A tyrosine on a strand of the target lies against the second helix of a small helical binder, with another tyrosine and several acidic side chains nearby. The target is a Cyanovirin-N domain-containing protein from Valsaceae, possibly just one domain of it, and the minibinder has 69 residues. Every structure and binding outcome here is computed, not measured in an experiment.

Target: MTFLNSEMKVIYILGLLTSLLVGQAATTSDFSKTCDEIKVGDEGSSVQAKCTTKTPMGSPWVCTKLDLNKCLGSESGRLVAKDGGDFTKMCDTCGESGPLVLGCQCWTGAYFPDGSLIYNYTEFKLDDVVGNEDGYLKCFDNVAPKATGCD

Starting binder: VSEEEKEFEAKKKRLLEVLQKNKEEVKASGMKFENLKAMLKNGGQSLEDAEKQYELIKKQLKKKLGIDV

The predicted pose of the binder on its target:
Amino acid sequence: MTFLNSEMKVIYILGLLTSLLVGQAATTSDFSKTCDEIKVGDEGSSVQAKCTTKTPMGSPWVCTKLDLNKCLGSESGRLVAKDGGDFTKMCDTCGESGPLVLGCQCWTGAYFPDGSLIYNYTEFKLDDVVGNEDGYLKCFDNVAPKATGCD
Amino acid sequence: VSEEEKEFEAKKKRLLEVLQKNKEEVKASGMKFENLKAMLKNGGQSLEDAEKQYELIKKQLKKKLGIDV
Repeated sequence: MTFLNSEMKVIYILGLLTSLLVGQAATTSDFSKTCDEIKVGDEGSSVQAKCTTKTPMGSPWVCTKLDLNKCLGSESGRLVAKDGGDFTKMCDTCGESGPLVLGCQCWTGAYFPDGSLIYNYTEFKLDDVVGNEDGYLKCFDNVAPKATGCD
Repeated sequence: VSEEEKEFEAKKKRLLEVLQKNKEEVKASGMKFENLKAMLKNGGQSLEDAEKQYELIKKQLKKKLGIDV
């Protein structure tokens, strides 16, 4: 056992623990694989879908709507995955900018010389944070309720 | 300045003019007029990003106020 190897192992172990924690946080992703009729609504603050249940023989779908403020935050003008991140406090003019991609203008924390806010355009792929738990949309530990807007 | 950039600058100028002309209606709809102006002044980080932002503002104006840009 050498100090160089011990330092390398400590860094390796910390990296593994960090990766495991990150991996646990990302286990709810890829809702688009098991959900249909996906709709970004409420000016970009929600996503609604019909999602497949694990209950195999009954109703195969649940209509569900997730508040994306529970899933996303803004850091220095960039949308990020963040439990309870309340991204709409910092972001404006949000909507679906591509297939399952949320686009917003998010405040950078900076100002123009005239005092107006400097915004950054930023995108987030919803599959990176939104998953399906037994027919209900989910991000982190936030499970969405049933909704009525599906047809 | 490329022809694509010139065309986008003309679109952006027109959008700003529409926002200014409809200032009170924009504010009454709950849209943040000064923030929208600041977004357009910024010019975006790239032409692609700026065009995507333009389209989102255009959609919002149509949905909330029935305004076609």

Each round swaps binder residues in the parent sequence, the best design so far, and compares the variant with it.

## Round 1: Lys32

The binder's loop residue Lys32 only grazes target Asp92. What does p.Lys32Asn do?

Prediction: Binding is weaker, and the parent stays. Asparagine grazes Asp92 too, so the contacts explain little, though losing a positive charge near this acid may matter.

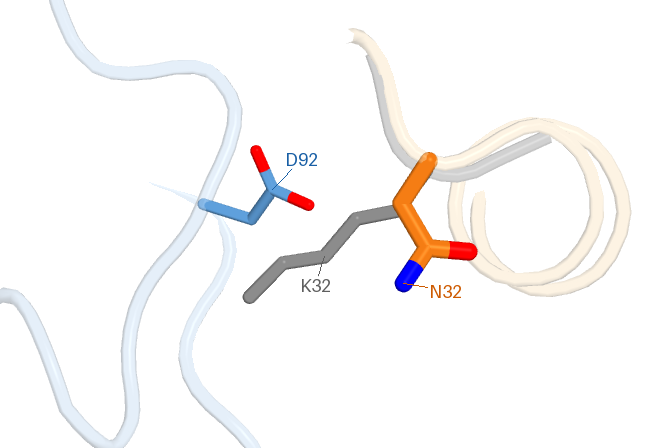
The swap p.Lys32Asn near Asp92, with the old side chain gray, the new one orange and target residues blue. The close-ups each come from a single predicted structure, whose polar contacts are dashed; the text counts only contacts that most of the models share.

## Round 2: Asn35, Lys41 and Gln45

On helix 2, Asn35 hydrogen-bonds to and rests against target Tyr119, while Lys41 engages target Phe112, Asp114 and Ser116. Loop residue Gln45 lies on target Tyr121. How does p.Asn35Met + p.Lys41Arg + p.Gln45Pro fare?

Prediction: The variant is predicted to bind far more weakly and is dropped. No reliable pose emerges. Methionine lacks the amide and proline restricts the loop, but neither can be singled out.

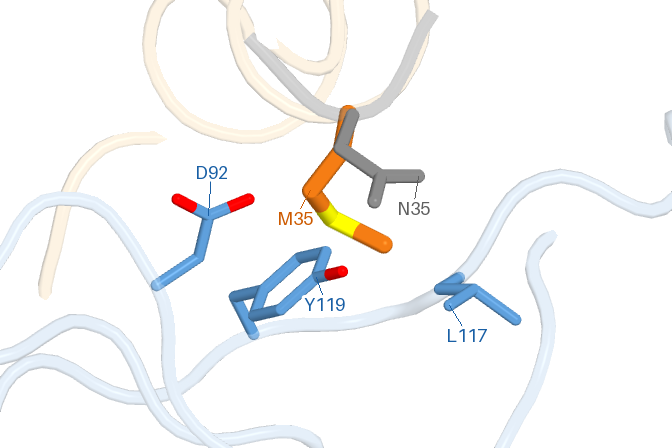
The swap p.Asn35Met near target Asp92, Leu117 and Tyr119, with the variant laid onto the parent's pose.

## Round 3: Lys59

Lys59, on helix 3, hardly reaches target Glu96. Does p.Lys59Pro matter?

Prediction: The swap is predicted to destabilize the complex and is not kept. The binder's placement becomes uncertain. Proline has no backbone amide hydrogen and probably disturbs the helix that carries neighbouring contacts.

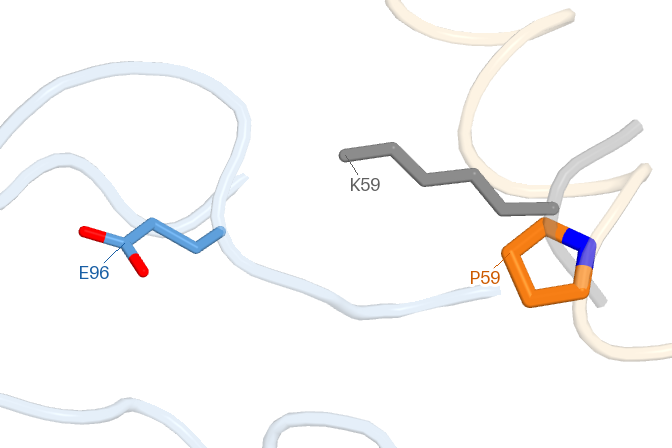
The swap p.Lys59Pro beside target Glu96.

## Round 4: Ala38

Ala38, on helix 2, brushes target Phe112, Ser116 and Leu117. What follows from p.Ala38Leu?

Prediction: The modelled interaction gets weaker, so alanine stays. Leucine packs against Phe112, but binder Lys41 loses its own contact with that ring, its salt bridge to target Asp114 and its hydrogen bond to Ser116. The added bulk seems to crowd out the lysine.

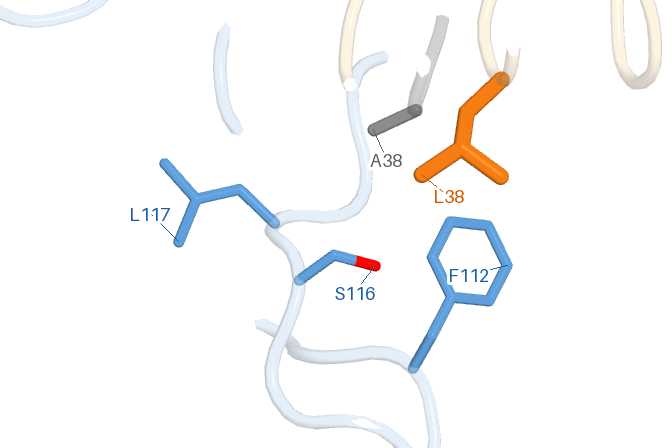
The swap p.Ala38Leu among target Phe112, Ser116 and Leu117.

## Round 5: Lys32, Asn35 and Ile57

Lys32 skims target Asp92, Asn35 bonds to target Tyr119, and Ile57 on helix 3 sits against target Thr93. What about p.Lys32Pro + p.Asn35Ala + p.Ile57Ala?

Prediction: Binding is much weaker, and the set is discarded. There is no trustworthy pose. The alanines remove contacting atoms on both helices while proline constrains a loop, and any of these could contribute.

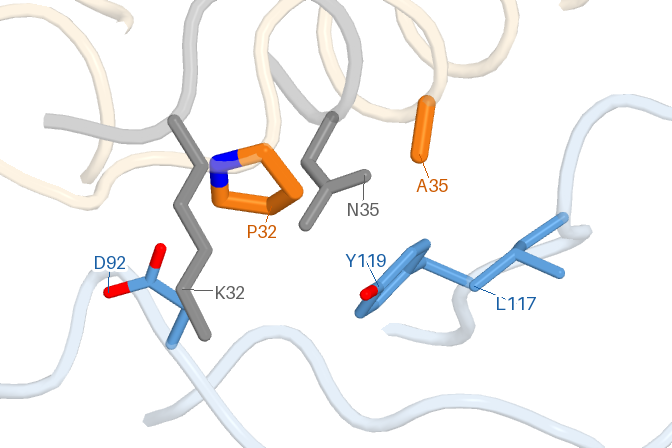
The swaps p.Asn35Ala and p.Lys32Pro near target Asp92, Leu117 and Tyr119.

## Round 6: Lys41

Lys41 lies along target Phe112, forms a salt bridge with Asp114 and hydrogen-bonds to Ser116. What happens with p.Lys41Pro?

Prediction: This binder is expected to bind more weakly, and the parent stands. Proline makes no lasting target contact. Binder Gln53 gains a hydrogen bond to target Gln105, while Met39 leaves target Thr93. Losing the lysine's hold on that loop is a likely cause, perhaps with helix strain.

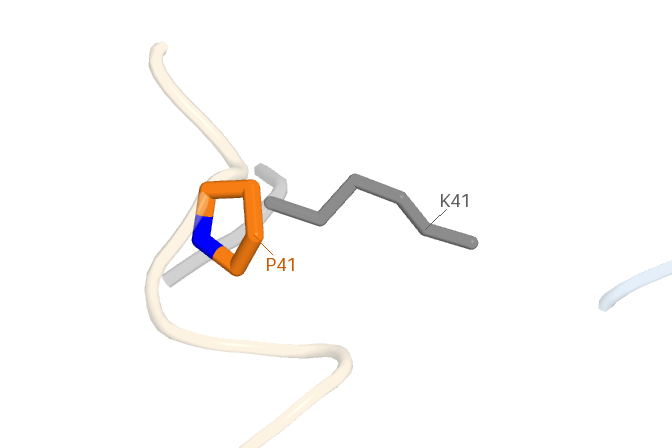
The swap p.Lys41Pro, with the old binder laid onto the new pose and no target residue close enough to draw.

## Round 7: Asn35

Asn35 both touches and hydrogen-bonds to target Tyr119. How does p.Asn35Lys compare?

Prediction: Modelled binding is weaker, and asparagine remains. Lysine still touches Tyr119 and adds a salt bridge to target Asp92, but the hydrogen bond goes. Binder Lys41 also loses target Phe112 and Ser116. A short polar side chain may seat this helix better.

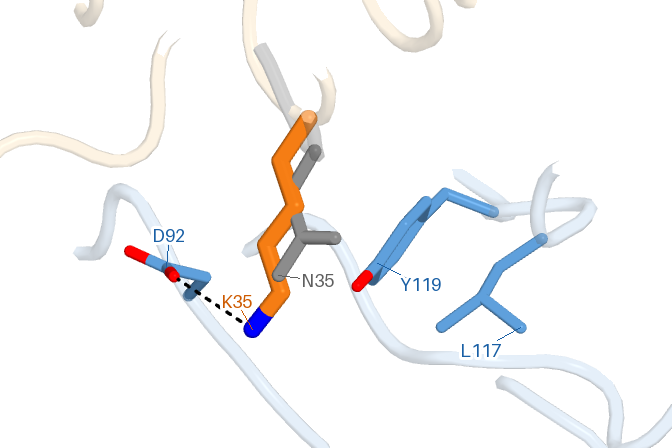
The swap p.Asn35Lys with target Asp92, Leu117 and Tyr119.

## Round 8: Asn42, Lys52 and Gln53

Loop residue Asn42 touches target Phe112 and bonds to the backbone of Tyr119. On helix 3, Lys52 pairs with target Glu123, Gln53 touches target Gln105, and both lie on Tyr121. What comes of p.Asn42Val + p.Lys52Leu + p.Gln53Trp?

Prediction: The set is predicted to destabilize the complex greatly and is left behind. No dependable pose is found. Lost polar bonds or tryptophan's bulk could be responsible.

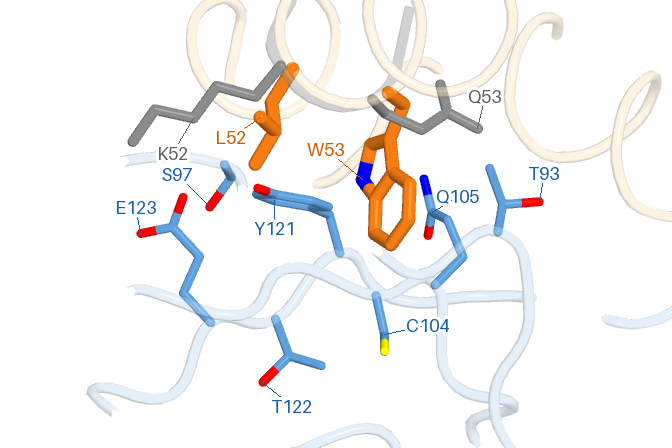
The swaps p.Gln53Trp and p.Lys52Leu near target Gln105, Tyr121 and Glu123, with the variant laid onto the parent's pose.

## Round 9: Gln60

Gln60, on helix 3, makes only glancing contact with target Glu43 and Thr93. What does p.Gln60Lys do?

Prediction: Binding is stronger, and this variant becomes the parent sequence. Lysine forms a salt bridge with target Asp92 and rests on Thr93, which binder Met39 now leaves. Its length and positive charge probably suit this acidic loop.

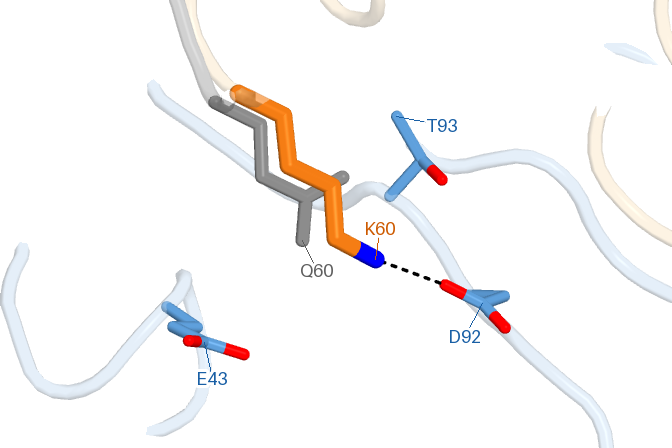
The swap p.Gln60Lys with target Glu43, Asp92 and Thr93.

## Round 10: Gln53

In the new parent, Gln53 leans on target Gln105. What changes with p.Gln53Ile?

Prediction: Binding is about the same, so the swap is not carried forward. Isoleucine touches both Gln105 and target Tyr121. However, binder Asn35 loses its hydrogen bond to target Tyr119, and Lys41 loses target Phe112 and Asp114. The gain and losses may cancel.

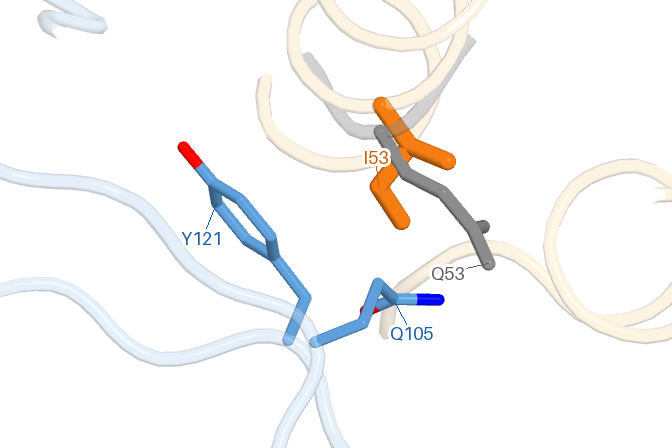
The swap p.Gln53Ile beside target Gln105 and Tyr121.

## Round 11: Lys60

Lys60 pairs with target Asp92 and lies against Thr93. How does p.Lys60Tyr fare?

Prediction: The modelled interaction gets much weaker, and lysine stays. Tyrosine keeps Thr93 but cannot form the salt bridge. Binder Gln45 gains contact with target Tyr121, while Lys41 loses its bond to target Ser116. Charge appears to count for more here than a large ring.

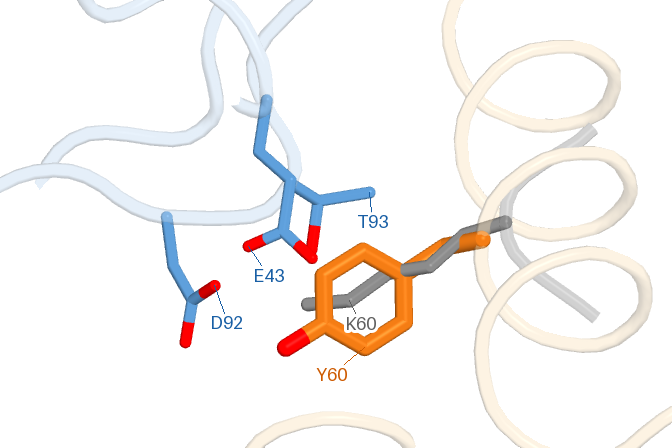
The swap p.Lys60Tyr with target Glu43, Asp92 and Thr93.

## Round 12: Lys64

Lys64, late in helix 3, forms a salt bridge with target Glu43. Does p.Lys64Arg make a difference?

Prediction: The variant is predicted to bind more tightly and takes over as parent. Arginine keeps the bridge, and binder Gln45 now rests on target Tyr121 and hydrogen-bonds to its backbone. The broad guanidinium group may meet the glutamate more favorably, though the distant gain has no obvious explanation.

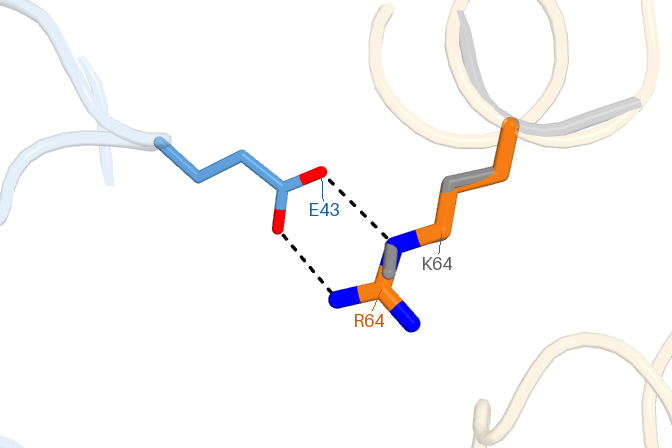
The swap p.Lys64Arg beside target Glu43, with the old binder laid onto the new pose.

## Round 13: Asn35, Ala38 and Asp68

Asn35 bonds to target Tyr119, Ala38 skims target Phe112, Ser116, Leu117 and Tyr119, and loop residue Asp68 has no stable target contact. What about p.Asn35Asp + p.Ala38Ser + p.Asp68Glu?

Prediction: Binding is essentially unchanged, as is the parent. Aspartate keeps the Tyr119 contacts and adds Leu117, serine only brushes the target, and glutamate stays clear. Binder Lys41 and Gln45 lose hydrogen bonds to target Ser116 and the Tyr121 backbone, respectively. These conservative swaps may be neutral or may offset each other.

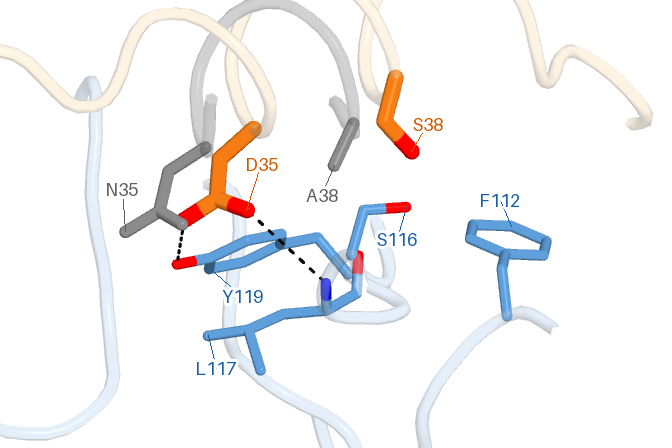
The swaps p.Asn35Asp and p.Ala38Ser near target Phe112, Ser116, Leu117 and Tyr119.

## Round 14: Lys52

Lys52 lies on target Tyr121 and makes a salt bridge with Glu123. What follows from p.Lys52Asn?

Prediction: The modelled interaction holds roughly level, and lysine is retained. Asparagine keeps Tyr121, touches target Ser97 and hydrogen-bonds to Glu123. A neutral donor can apparently stand in for the charge here.

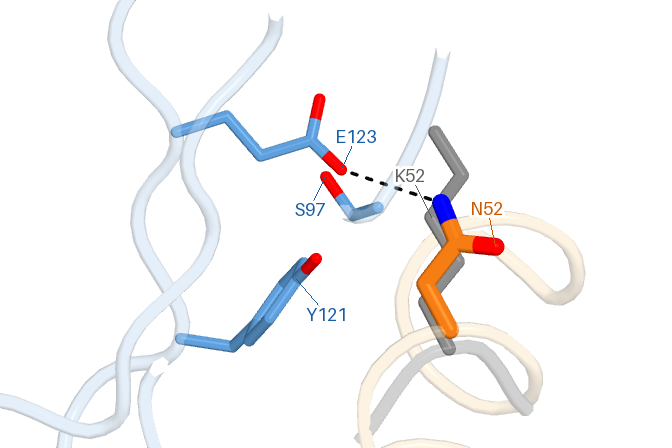
The swap p.Lys52Asn with target Ser97, Tyr121 and Glu123.

## Round 15: Leu36, Ala38 and Asp68

Leu36, on helix 2, just reaches target Thr93. Ala38 skims target Phe112, Ser116, Leu117 and Tyr119, and Asp68 has no regular partner. What does p.Leu36Ile + p.Ala38Ser + p.Asp68Glu do?

Prediction: The set is predicted to stabilize the complex, and all three swaps enter the parent sequence. Serine hydrogen-bonds to the backbone of Leu117, while isoleucine and glutamate make no persistent target contact. That bond may help, but the same serine and glutamate bring no gain in round 13, so context seems to matter and no single swap earns the credit.

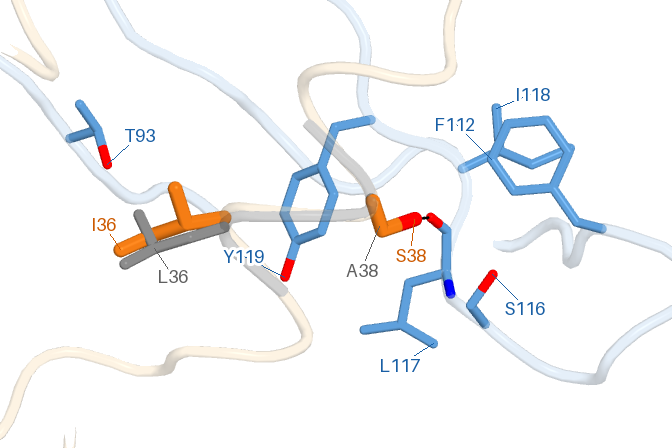
The swaps p.Ala38Ser and p.Leu36Ile near target Thr93, Phe112, Leu117 and Tyr119.

## Round 16: Asp49, Ile57 and Arg64

Along helix 3, Asp49 touches target Tyr121, Ile57 sits on target Thr93, and Arg64 pairs with target Glu43. How does p.Asp49Thr + p.Ile57Thr + p.Arg64Lys compare?

Prediction: Binding is weaker, and none is kept. Thr49 holds Tyr121 and Lys64 keeps the bridge, but Thr57 scarcely reaches Thr93. Binder Leu56 and Lys60 pick up Tyr121 and Thr93, respectively. Undoing round 12 and shrinking residue 57 are both plausible costs.

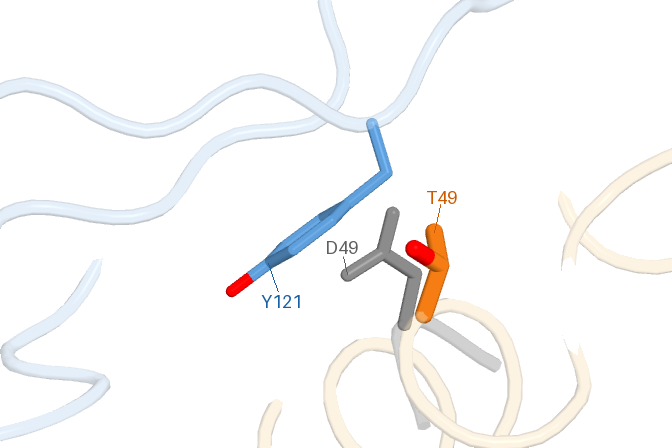
The swap p.Asp49Thr beside target Tyr121.

## Round 17: Leu56

Leu56, on helix 3, covers target Gly95 and Gly103. What happens with p.Leu56His?

Prediction: The binder is expected to bind far more weakly, so leucine stays. The pose can no longer be assigned with confidence. Glycines leave a shallow patch on the strands that leucine probably fills better than a rigid, polar ring.

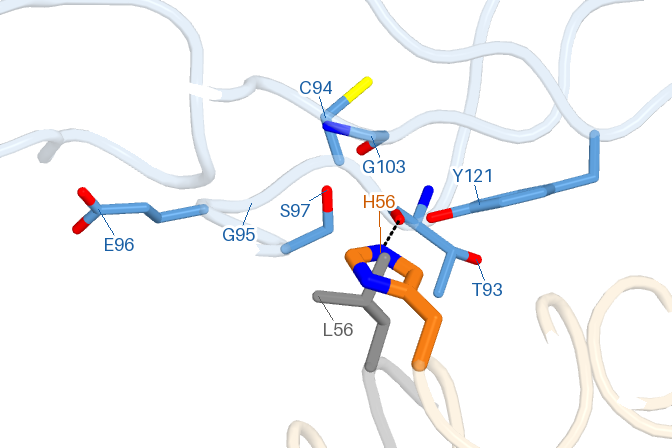
The swap p.Leu56His near target Gly95, Gly103 and Tyr121.

## Round 18: Arg64

Arg64 forms a salt bridge with target Glu43. What comes of p.Arg64Phe?

Prediction: The modelled interaction gets weaker, and arginine remains. Phenylalanine merely rests on Glu43, and binder Lys63 takes over the bridge. Binder Lys60 touches and hydrogen-bonds to target Thr93, which Ile57 leaves. These rearrangements apparently do not replace a charge at position 64.

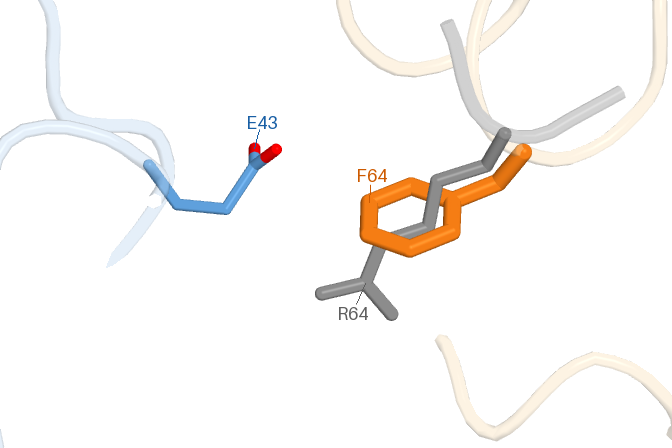
The swap p.Arg64Phe beside target Glu43.

## Round 19: Ser38, Gln45 and Ile57

Ser38 bonds to the backbone of target Leu117, Gln45 lies on target Tyr121, and Ile57 touches target Thr93. What about p.Ser38Tyr + p.Gln45Thr + p.Ile57Tyr?

Prediction: Binding is far weaker, and the parent holds. Tyr38 trades the backbone bond for contact with target Phe112, Thr45 disengages, and Tyr57 keeps Thr93 while bonding to target Gln105. Binder Lys32 gains target Asp92 and Tyr119, and Lys52 gains target Ser97. But binder Asn35 loses its Tyr119 hydrogen bond, and Met39 leaves Asp92 and Tyr119. The rings may displace helix 2, though the swaps cannot be separated.

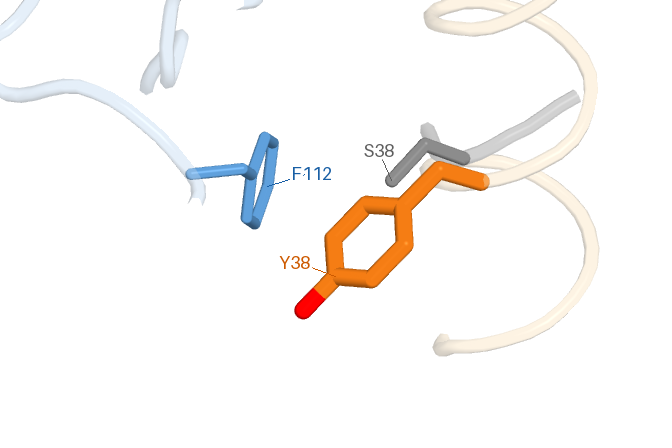
The swap p.Ser38Tyr beside target Phe112, with the old binder laid onto the new pose.

## What the target asks of a binder

The best design comes from round 15 and carries p.Leu36Ile + p.Ala38Ser + p.Gln60Lys + p.Lys64Arg + p.Asp68Glu. It is predicted to bind far more tightly than the start, with a confidently modelled interface.

Final binder: VSEEEKEFEAKKKRLLEVLQKNKEEVKASGMKFENIKSMLKNGGQSLEDAEKQYELIKKKLKKRLGIEV

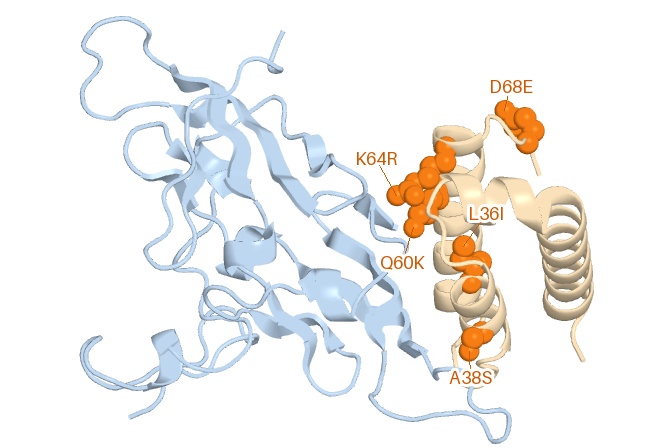
The whole final complex, with the target pale blue, the binder pale orange and side chains that differ from the start as orange spheres.

The predictions favor positive charges on helix 3 facing the target's acidic loops: binder Lys60 at target Asp92 and Arg64 at target Glu43. They also favor aliphatic Leu56 over the target's glycines, with Ile57 beside it on target Thr93. Binder Gln45, Asp49 and Lys52 surround target Tyr121. Position 52 accepts asparagine, and position 53 accepts isoleucine.

Around helix 2, the predictions favor a short polar residue at 35 for target Tyr119, a small one at 38 beside target Leu117, and Lys41 reaching target Phe112, Asp114 and Ser116. Binder Met39 and Asn42 also hold Tyr119, though neither is tested alone.

The models argue against proline in the contacting helices, bulk at 38, histidine at 56 and aromatic rings in place of the charges at 60 and 64. They also discourage adding a contact that costs a neighbour its own.